Substitutions in a minibinder against an SDR family oxidoreductase

The starting design is a 93-residue minibinder that lays several β-strands and their adjoining loops against an SDR family NAD(P)-dependent oxidoreductase from Actinomycetes. All structures here are predicted, and all changes in binding are computed from them rather than measured.

Target sequence: ADSAAEQGAALADGTLHIVVNNAGVTAPAMFGATTVDSMRRLYDIHVLGTFNCAQAALPYLPTDGTGRIINVTSSAGLTGTLGQVNYSAAKAAIVGITKSLARELARKNVLVNALAPLAATPMTTTIRTDEKFAAQMLNRIPLRRWAEPDEVAGAFVFLASDAASFVTGQVLPVDGGMVM

Starting binder sequence: SLSASSLGLPDFGVLIAVDKKKRQVLVIVRTGDRFVALAGDINDPVKLEVVSSTDRRIIFRSPKEVKMPGLTLEKNGELEVVIDGDRSTVRPA

The two are predicted to dock like this:
Amino acid sequence: ADSAAEQGAALADGTLHIVVNNAGVTAPAMFGATTVDSMRRLYDIHVLGTFNCAQAALPYLPTDGTGRIINVTSSAGLTGTLGQVNYSAAKAAIVGITKSLARELARKNVLVNALAPLAATPMTTTIRTDEKFAAQMLNRIPLRRWAEPDEVAGAFVFLASDAASFVTGQVLPVDGGMVM
Amino acid sequence: SLSASSLGLPDFGVLIAVDKKKRQVLVIVRTGDRFVALAGDINDPVKLEVVSSTDRRIIFRSPKEVKMPGLTLEKNGELEVVIDGDRSTVRPA
């Protein structure tokens, strides 16, 4: 996590305006089979990964109104998902991190938000390739289709841009209306 | 080169704004087995084309020149993204 932020700063030649945190590991199991180790593993990856990246980036974030942190949460962290207590808990914690950092970093003119994209996880890859499960999932999406990658990328660009200069502490689902 | 250790499967993005006046960005998004990269001016980024991809390595090609600190792609220049565990490297190919 520390190396991700440091390497972003190196590319930016000593000025880092935008930090994006993303990690898509899951460990699905029904609650009775969910282990403490899997809870810890997903916490370490998602929660501490987000925290470590944001903290490491802090000295490099500009304070002129262009500084951005964009975290990645999930519908699982907003509404919960069967078989994903561990992932849902971790992704919900990222919402808390986002809102707390947004309040704290506002005085430095750094805006902090999160995206909740329709996740392309190992589970969703299986769903997308199984026509029966794909149809069930698509029925839950008002737009009735999977997102193109550039539809998700556009949301990152928006939150990073000047067009989002009054948006902080927010969670934006990018999922075709699945979560409202 | 750029490496972001938080770039794991399946969704990731790296956004870089490199100076106050030029606001350069590099965004790489994976959705399942599909990828997109947007690079350059945040107000008019260039969409890079996927040339090849595996679960550990993606090659993008730029249809236009992209200049930003630490990354220059000529027209038809290629960008390599290597994913090695929790680290990623981004460089001209």
């Amino acid at each position: 996590a520390d190396s991700a932020a440091e390497q972003g700063a190196a590319l930016a030649d000593g000025t880092l305006h935008i930090v994006v945190n993303n990690a898509g590991v899951t460990a699905p199991a029904m609650f009775g089979a969910t282990t403490v180790d899997s809870m810890r593993r997903l916490y370490d990856i998602h929660v501490l990964g987000t925290f470590n990246c944001a903290q490491a980036a802090l000295p490099y974030l500009p304070t002129d109104g262009t500084g951005r942190i964009i975290n990645v949460t999930s519908s699982a962290g907003l509404t919960g998902t069967l078989g994903q207590v561990n992932y849902s808990a971790a992704k919900a914690a990222i919402v808390g991190i986002t809102k707390s950092l947004a309040r704290e970093l506002a005085r430095k003119n750094v805006l902090v938000n999160a995206l909740a994209p329709l996740a392309a996880t190992p589970m969703t890859t299986t769903i997308r390739t199984d026509e029966k499960f794909a149809a069930q999932m698509l029925n839950r999406i008002p737009l009735r289709r999977w997102a193109e990658p550039d539809e998700v990328a556009g949301a990152f660009v928006f939150l990073a841009s000047d067009a989002a200069s009054f948006v902080t502490g927010q969670v934006l689902p990018v999922d075709g209306g699945m979560v409202m | 080169s750029l490496s972001a250790s938080s770039l794991g499967l399946p969704d990731f993005g790296v956004l870089i704004a490199v100076d106050k006046k030029k606001r350069q960005v590099l965004v790489i998004v994976r959705t399942g087995d599909r990828f997109v990269a947007l690079a350059g001016d945040i107000n008019d980024p260039v969409k890079l084309e996927v040339v090849s991809s595996t679960d550990r390595r993606i090659i993008f090609r730029s249809p236009k020149e992209v200049k930003m600190p630490g990354l220059t792609l000529e027209k038809n220049g290629e960008l390599e993204v290597v994913i090695d565990g929790d680290r990623s490297t981004v460089r001209p190919a």

Binder Val27, Val29, Thr31, Val36 and Leu38, on strands 2 and 3, cover a helical patch formed by target Pro149, Asp150, Ala153 and Val157. Around it, binder Lys20, Arg23, Arg34 and Lys47 form salt bridges with target Asp64, Asp162, Glu148 and Asp150, respectively. Binder Ile42 rests on target Ala160 and Ser161, binder Phe12 meets target Asn22, and binder Leu2 lies against the target's N-terminal segment. Each step alters the parent sequence, meaning the best binder so far, and is compared with it.

In step 1, the affinity of the Arg23Phe and Arg34Lys double variant is estimated to be lower than that of the parent sequence. The arginines, on strands 2 and 3, pair with target Asp162 and Glu148. Phenylalanine cannot form a salt bridge, whereas lysine keeps the charge with a shorter reach. The variant cannot be placed reliably on the target, so its contacts are unknown and neither substitution can be singled out. Both are dropped.

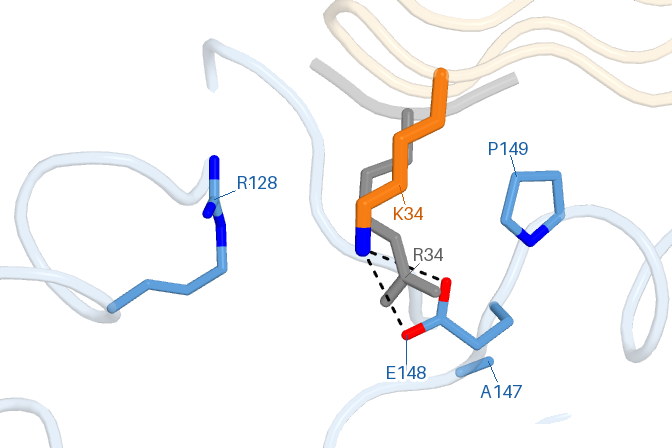
Arg34Lys with target Arg128, Ala147, Glu148 and Pro149, showing the old side chain in gray, the new one in orange and target residues in blue. Here and below, any dashes link polar atoms that lie close in one sampled model; the text counts only contacts that most of the models share.

In step 2, the combined Ser6Asp and Gly70Pro change is predicted to be about neutral for binding. Both are loop positions. Serine 6 grazes target Ala4, Val20 and Asn22, while the aspartate finds no lasting partner; the proline turns a marginal contact with target Leu11 into a fuller one. The binder shifts, bringing its Lys20 into a salt bridge with target Asp162 but also near the positive target Arg68. These effects may offset one another, and the parent sequence stays.

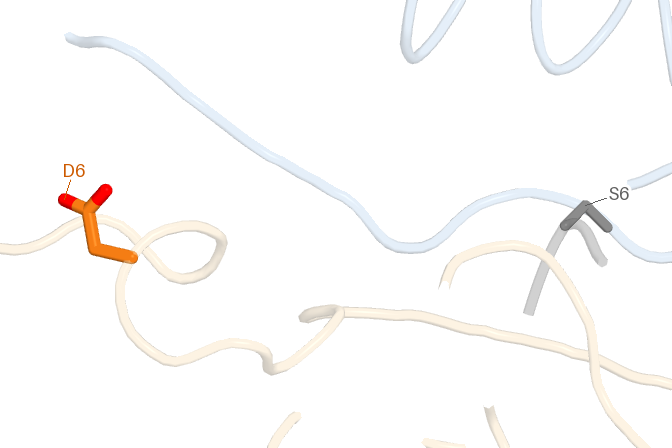
Ser6Asp, with the old binder laid onto the new pose and no target residue near enough to draw.

In step 3, the binder is altered by Ala17Phe, and its modelled grip on the target tightens. The strand 1 alanine only brushes target Ala12, whereas the ring lies against target Gly8, whose lack of a side chain plausibly leaves room for a flat aromatic group. The pose also adjusts: binder Asp11 reaches target Thr121, and binder Lys20 hydrogen-bonds to the backbone of target Ala160, although it nears target Arg68. The gain may therefore be partly indirect. Phe17 is carried forward.

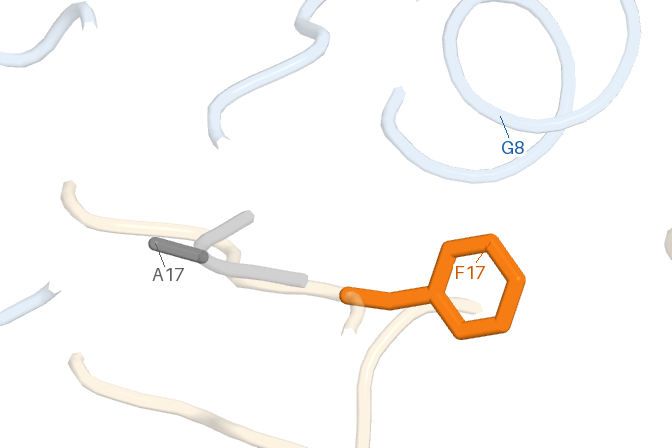
Ala17Phe with target Gly8, the old binder superposed on the new pose.

Carrying Phe17Pro in step 4, the binder is predicted to interact far more weakly with the target than the parent sequence does. The contact with target Gly8 disappears, and in the shifted pose binder Asp11 leaves target Gly24 and Met123. Proline removes the aromatic ring and also lacks the backbone NH used in strand pairing, so it probably distorts strand 1. New contacts from binder Arg23 and Val29 do not compensate, and Phe17 is retained.

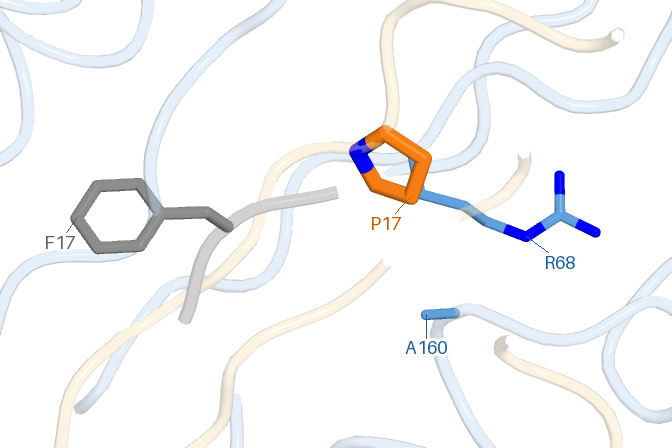
Phe17Pro with target Arg68 and Ala160, the old binder superposed on the new pose.

Step 5, Gly13Thr, is annotated as strongly affinity-reducing in the prediction. This strand 1 glycine has no persistent target contact, and threonine adds only a glancing one with target Val20. The binder moves, and its Lys20 loses hold of target Ala160 and Ser161, though its Arg23 and Ile42 gain contacts nearby. A β-branched side chain may not suit the space or backbone shape that glycine allows here. The substitution is discarded.

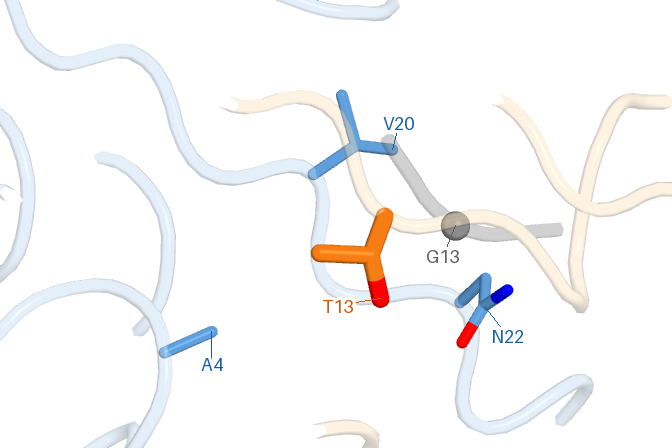
Gly13Thr with target Ala4, Val20 and Asn22.

The main point about Arg87Leu, in step 6, is that it is expected to weaken the interaction. The strand 9 arginine lightly touches target Ser3 and Gln7, while leucine makes no stable contact. As the pose changes, binder Ile16 meets target Val20 and binder Lys20 leaves target Ser161. A long polar side chain may suit this polar edge better, but such faint contacts explain little. Arg87 stays.

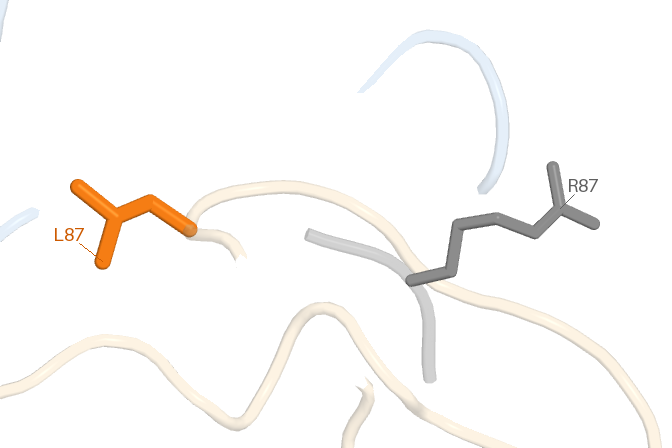
Arg87Leu, with the old binder laid onto the new pose and no target residue within drawing range.

In step 7, the Asp11Ser variant's affinity is estimated to be far lower than that of the parent sequence. From its binder loop, aspartate lies against target Gly24, Thr121, Pro122 and Met123. Serine keeps only a trace of the contact with target Gly24, and the binder shifts. No salt bridge to the target is involved, so the loss may reflect a side chain too small to span these target loops. Asp11 is kept.

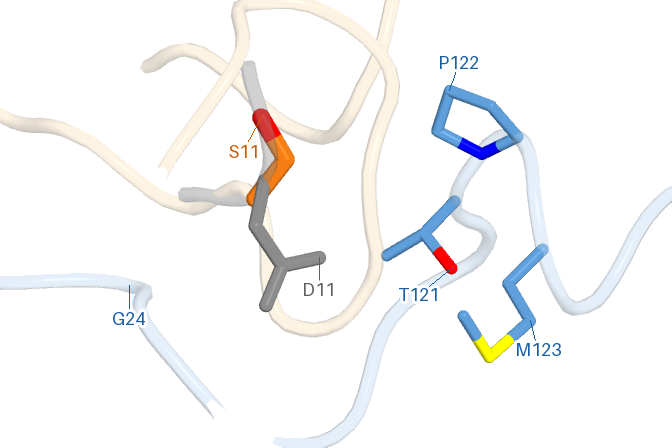
Asp11Ser with target Gly24, Thr121, Pro122 and Met123.

In step 8, the Leu9Asn change is predicted to help binding. The loop leucine skims target Asn22, whereas asparagine runs lightly along target Asn22, Ala23 and Gly24. Binder Leu2 also gains contact with target Ala4 and Ala5. An amide may suit this backbone-rich stretch better than a hydrocarbon does, although no specific hydrogen bond is seen. Asn9 joins the parent sequence.

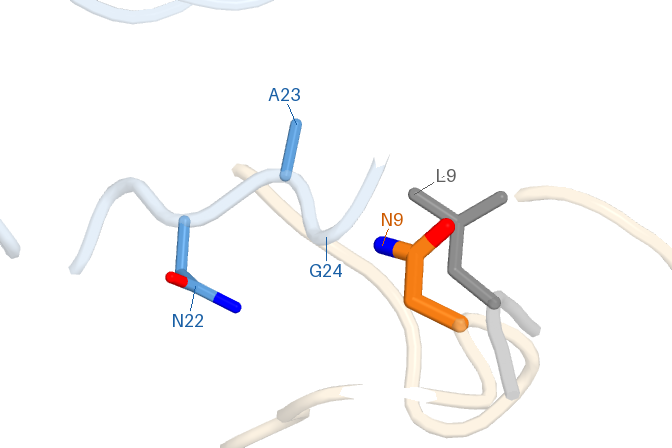
Leu9Asn with target Asn22, Ala23 and Gly24.

In step 9, the binder is altered by Gly32Ala, which loosens its computed grip. Glycine, in the loop between strands 2 and 3, scarcely reaches target Ala120, while alanine presses against target Thr121 and Pro122. The added contact does not explain the loss; the turn may need a backbone conformation that glycine adopts more easily. Gly32 remains.

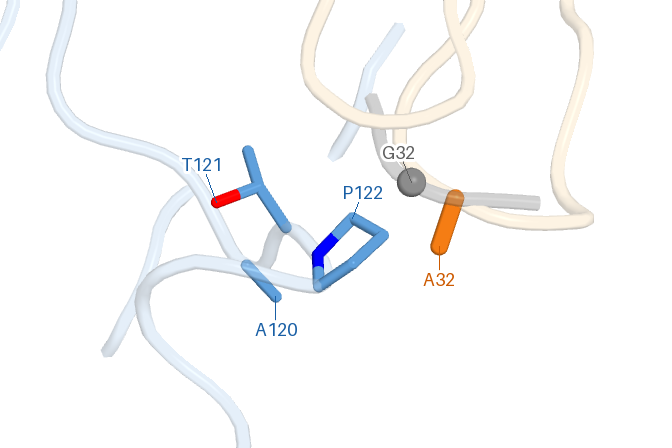
Gly32Ala with target Ala120, Thr121 and Pro122.

Carrying Leu38Tyr in step 10, the binder forms a weaker predicted interaction than the parent sequence. The strand 3 leucine sits on target Ala153, and tyrosine extends to target Asp150 as well. However, the binder is displaced, its Phe17 leaving target Gly8 and its Leu2 leaving target Ala4 and Ala5. The ring may be too bulky for this closely fitted helix face, and it is not adopted.

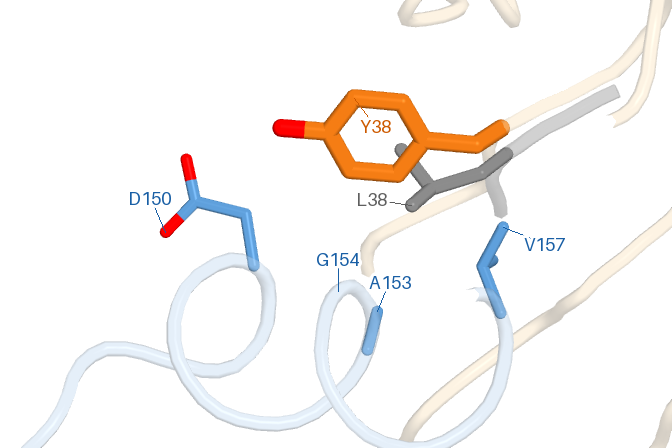
Leu38Tyr with target Asp150, Ala153, Gly154 and Val157.

For Ser5Leu, in step 11, the computed annotation is affinity-reducing. The loop serine lies at the fringe of target Val20 and Asn21, whereas leucine reaches target Cys53. Binder Leu2 meanwhile exchanges target Ala4 and Ala5 for target Asn52, suggesting that the new nonpolar contact draws the binder's N-terminus from a better position. The parent sequence is unchanged.

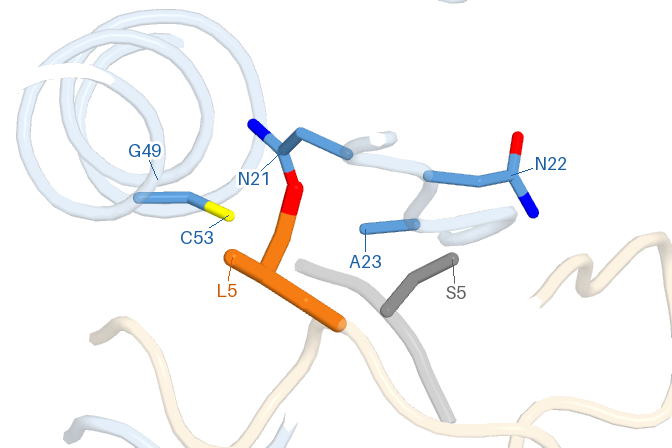
Ser5Leu with target Asn21, Asn22, Ala23, Gly49 and Cys53.

What matters about Thr31Met, in step 12, is that it strengthens the modelled interaction. At the end of strand 2, threonine only grazes target Ala119, Ala120 and Pro149. Methionine settles among target Ala119, Ala147, Pro149 and Val152. Its long, flexible side chain appears to fill a nonpolar recess that the short, polar threonine leaves open. Met31 is carried forward.

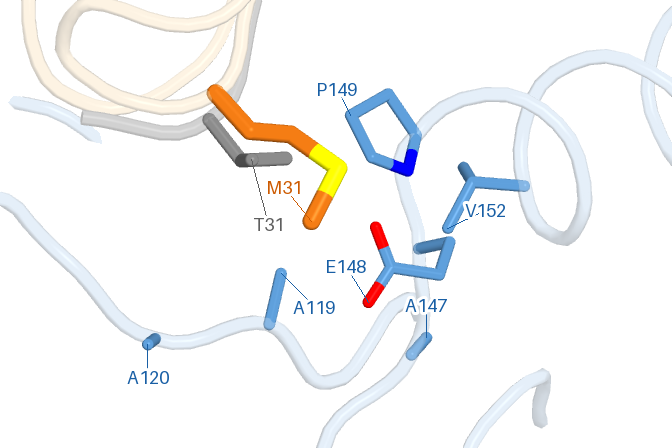
Thr31Met with target Ala119, Ala120, Ala147, Glu148, Pro149 and Val152.

In step 13, the Asn9Leu variant's affinity is estimated to be lower than that of the parent sequence. The loop asparagine now rests on target Gly24, and the restored leucine lies against target Ala23 instead. This reversal agrees with step 8 and supports a preference for the polar amide, now with binder Met31 present. Asn9 is retained.

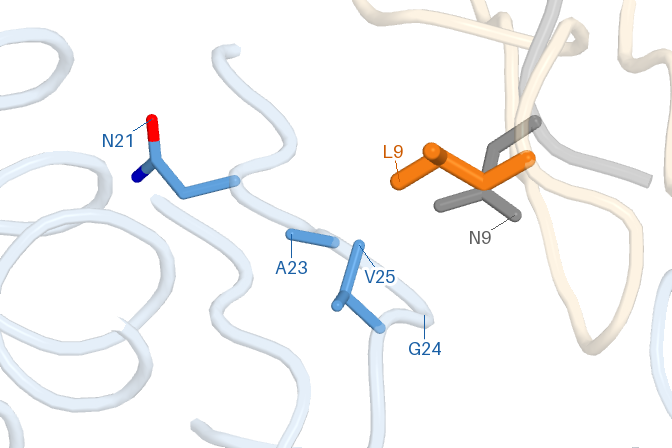
Asn9Leu with target Asn21, Ala23, Gly24 and Val25.

In step 14, the Leu38Ser change is predicted to hurt binding. Serine gives up this strand 3 position's contact with target Ala153. Binder Asp11 gains a hydrogen bond to target Thr121, while binder Lys20 loses its bond to the backbone of target Ala160. Together with the tyrosine result, this suggests that the site favors a medium-sized aliphatic side chain. Leu38 stays.

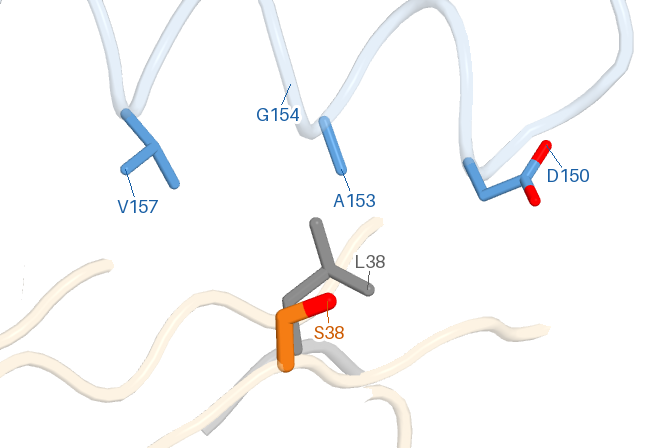
Leu38Ser with target Asp150, Ala153, Gly154 and Val157.

In step 15, the binder is altered by Phe12Gln and Asp86Thr, and its predicted grip is greatly loosened. In the parent sequence, the strand 1 phenylalanine occupies a hydrophobic pocket of target Val72, Pro117, Val152 and Phe156. With glutamine, these contacts give way to a backbone hydrogen bond with target Asn22. Binder loop position 86 has no lasting target contact in either form. The vacated pocket is the likelier cause, but the substitutions are not tested separately. Neither is kept.

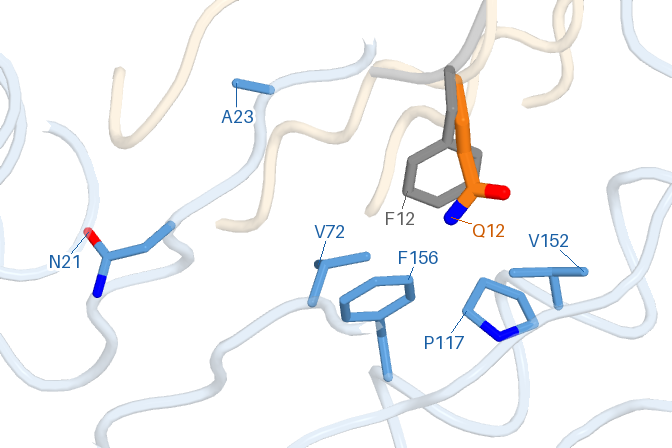
Phe12Gln with target Asn21, Ala23, Val72, Pro117, Val152 and Phe156.

Step 16, Asp11Ala, is classed as affinity-reducing in the calculation. The loop aspartate contacts target Gly24 and Pro122, whereas alanine meets only target Thr121, and binder Lys20 loses its salt bridge to target Asp162. As with serine, a smaller, uncharged residue seems unable to engage both target loops. Asp11 is again retained.

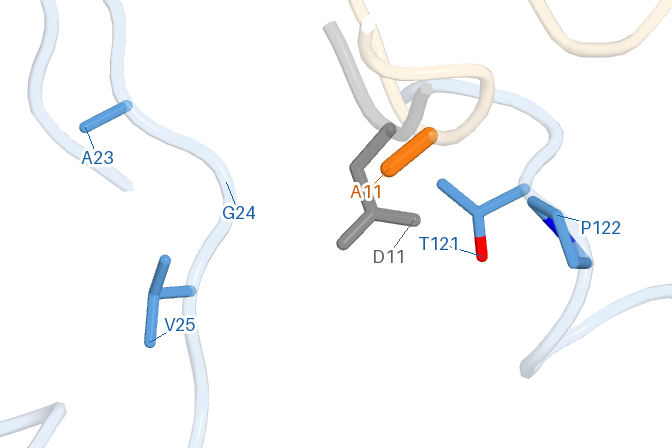
Asp11Ala with target Ala23, Gly24, Val25, Thr121 and Pro122.

Carrying Lys20Tyr and Val36Ala in step 17, the binder forms a stronger predicted interaction than the parent sequence. The loop lysine pairs with target Asp162 and hydrogen-bonds to the backbone of target Thr66 and Ala160, but sits near the like-charged target Arg68. Tyrosine removes that charge, nestles among target Thr15, Leu16, His17, Pro62, Thr66 and Gly67, and hydrogen-bonds to the backbone of target His17. Binder Arg23 takes over the salt bridge, and binder Val29 gains target Pro149 and Val152. On strand 3, binder Ala36 keeps the valine's contacts with target Pro149 and Asp150. The contacts change most around the tyrosine, but neither substitution is isolated, and both are kept.

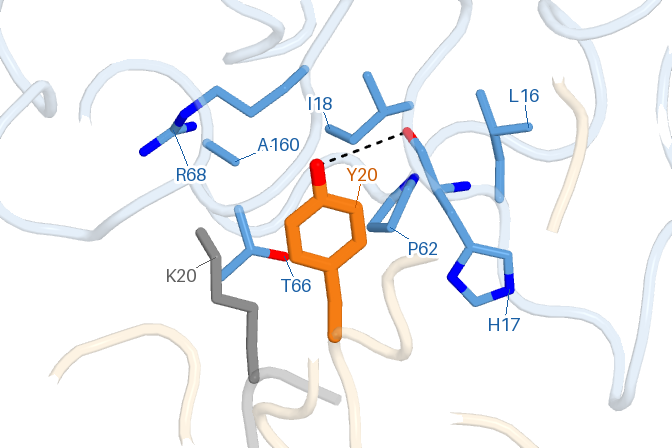
Lys20Tyr with target Leu16, His17, Ile18, Pro62, Thr66, Arg68 and Ala160.

The best design of the series combines Leu9Asn, Ala17Phe, Lys20Tyr, Thr31Met and Val36Ala. Its predicted binding is far better than that of the starting design, and its interface is modelled with confidence.

Final binder sequence: SLSASSLGNPDFGVLIFVDYKKRQVLVIVRMGDRFAALAGDINDPVKLEVVSSTDRRIIFRSPKEVKMPGLTLEKNGELEVVIDGDRSTVRPA

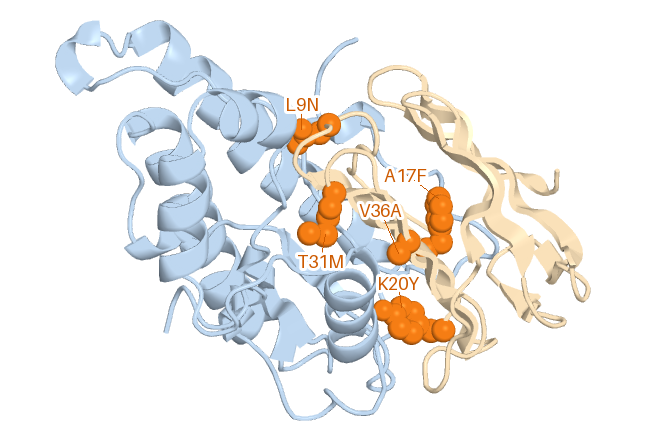
The whole final complex, with the target in pale blue, the binder in pale orange and side chains that differ from the start as orange spheres.

The predictions favor a hydrophobic center fitted closely to the target's helical patch. Binder Phe12 fills the pocket beside target Phe156, a long nonpolar Met31 reaches target Pro149 and Val152, and aliphatic Val27, Val29 and Leu38 cover the surface around target Ala153 and Val157. At the rim, positive binder residues at 23, 34 and 47 meet target Asp162, Glu148 and Asp150, while a neutral aromatic Tyr20, in company with a small Ala36, is preferred near target Arg68. Polar binder Asn9 and Asp11 suit the target loops around Gly24 and Pro122. Phenylalanine is favored at binder position 17, though it is not among the final design's firm contacts.

The predictions disfavor proline at binder position 17, larger residues in place of Gly13 or Gly32, smaller ones at 11, tyrosine or serine at 38, and leucine at 5, 9 or 87, as well as the paired substitutions that remove Phe12 or the rim arginines. Added contact alone is not enough: this target appears to reward side chains that match the local size and polarity without disturbing the rest of the interface.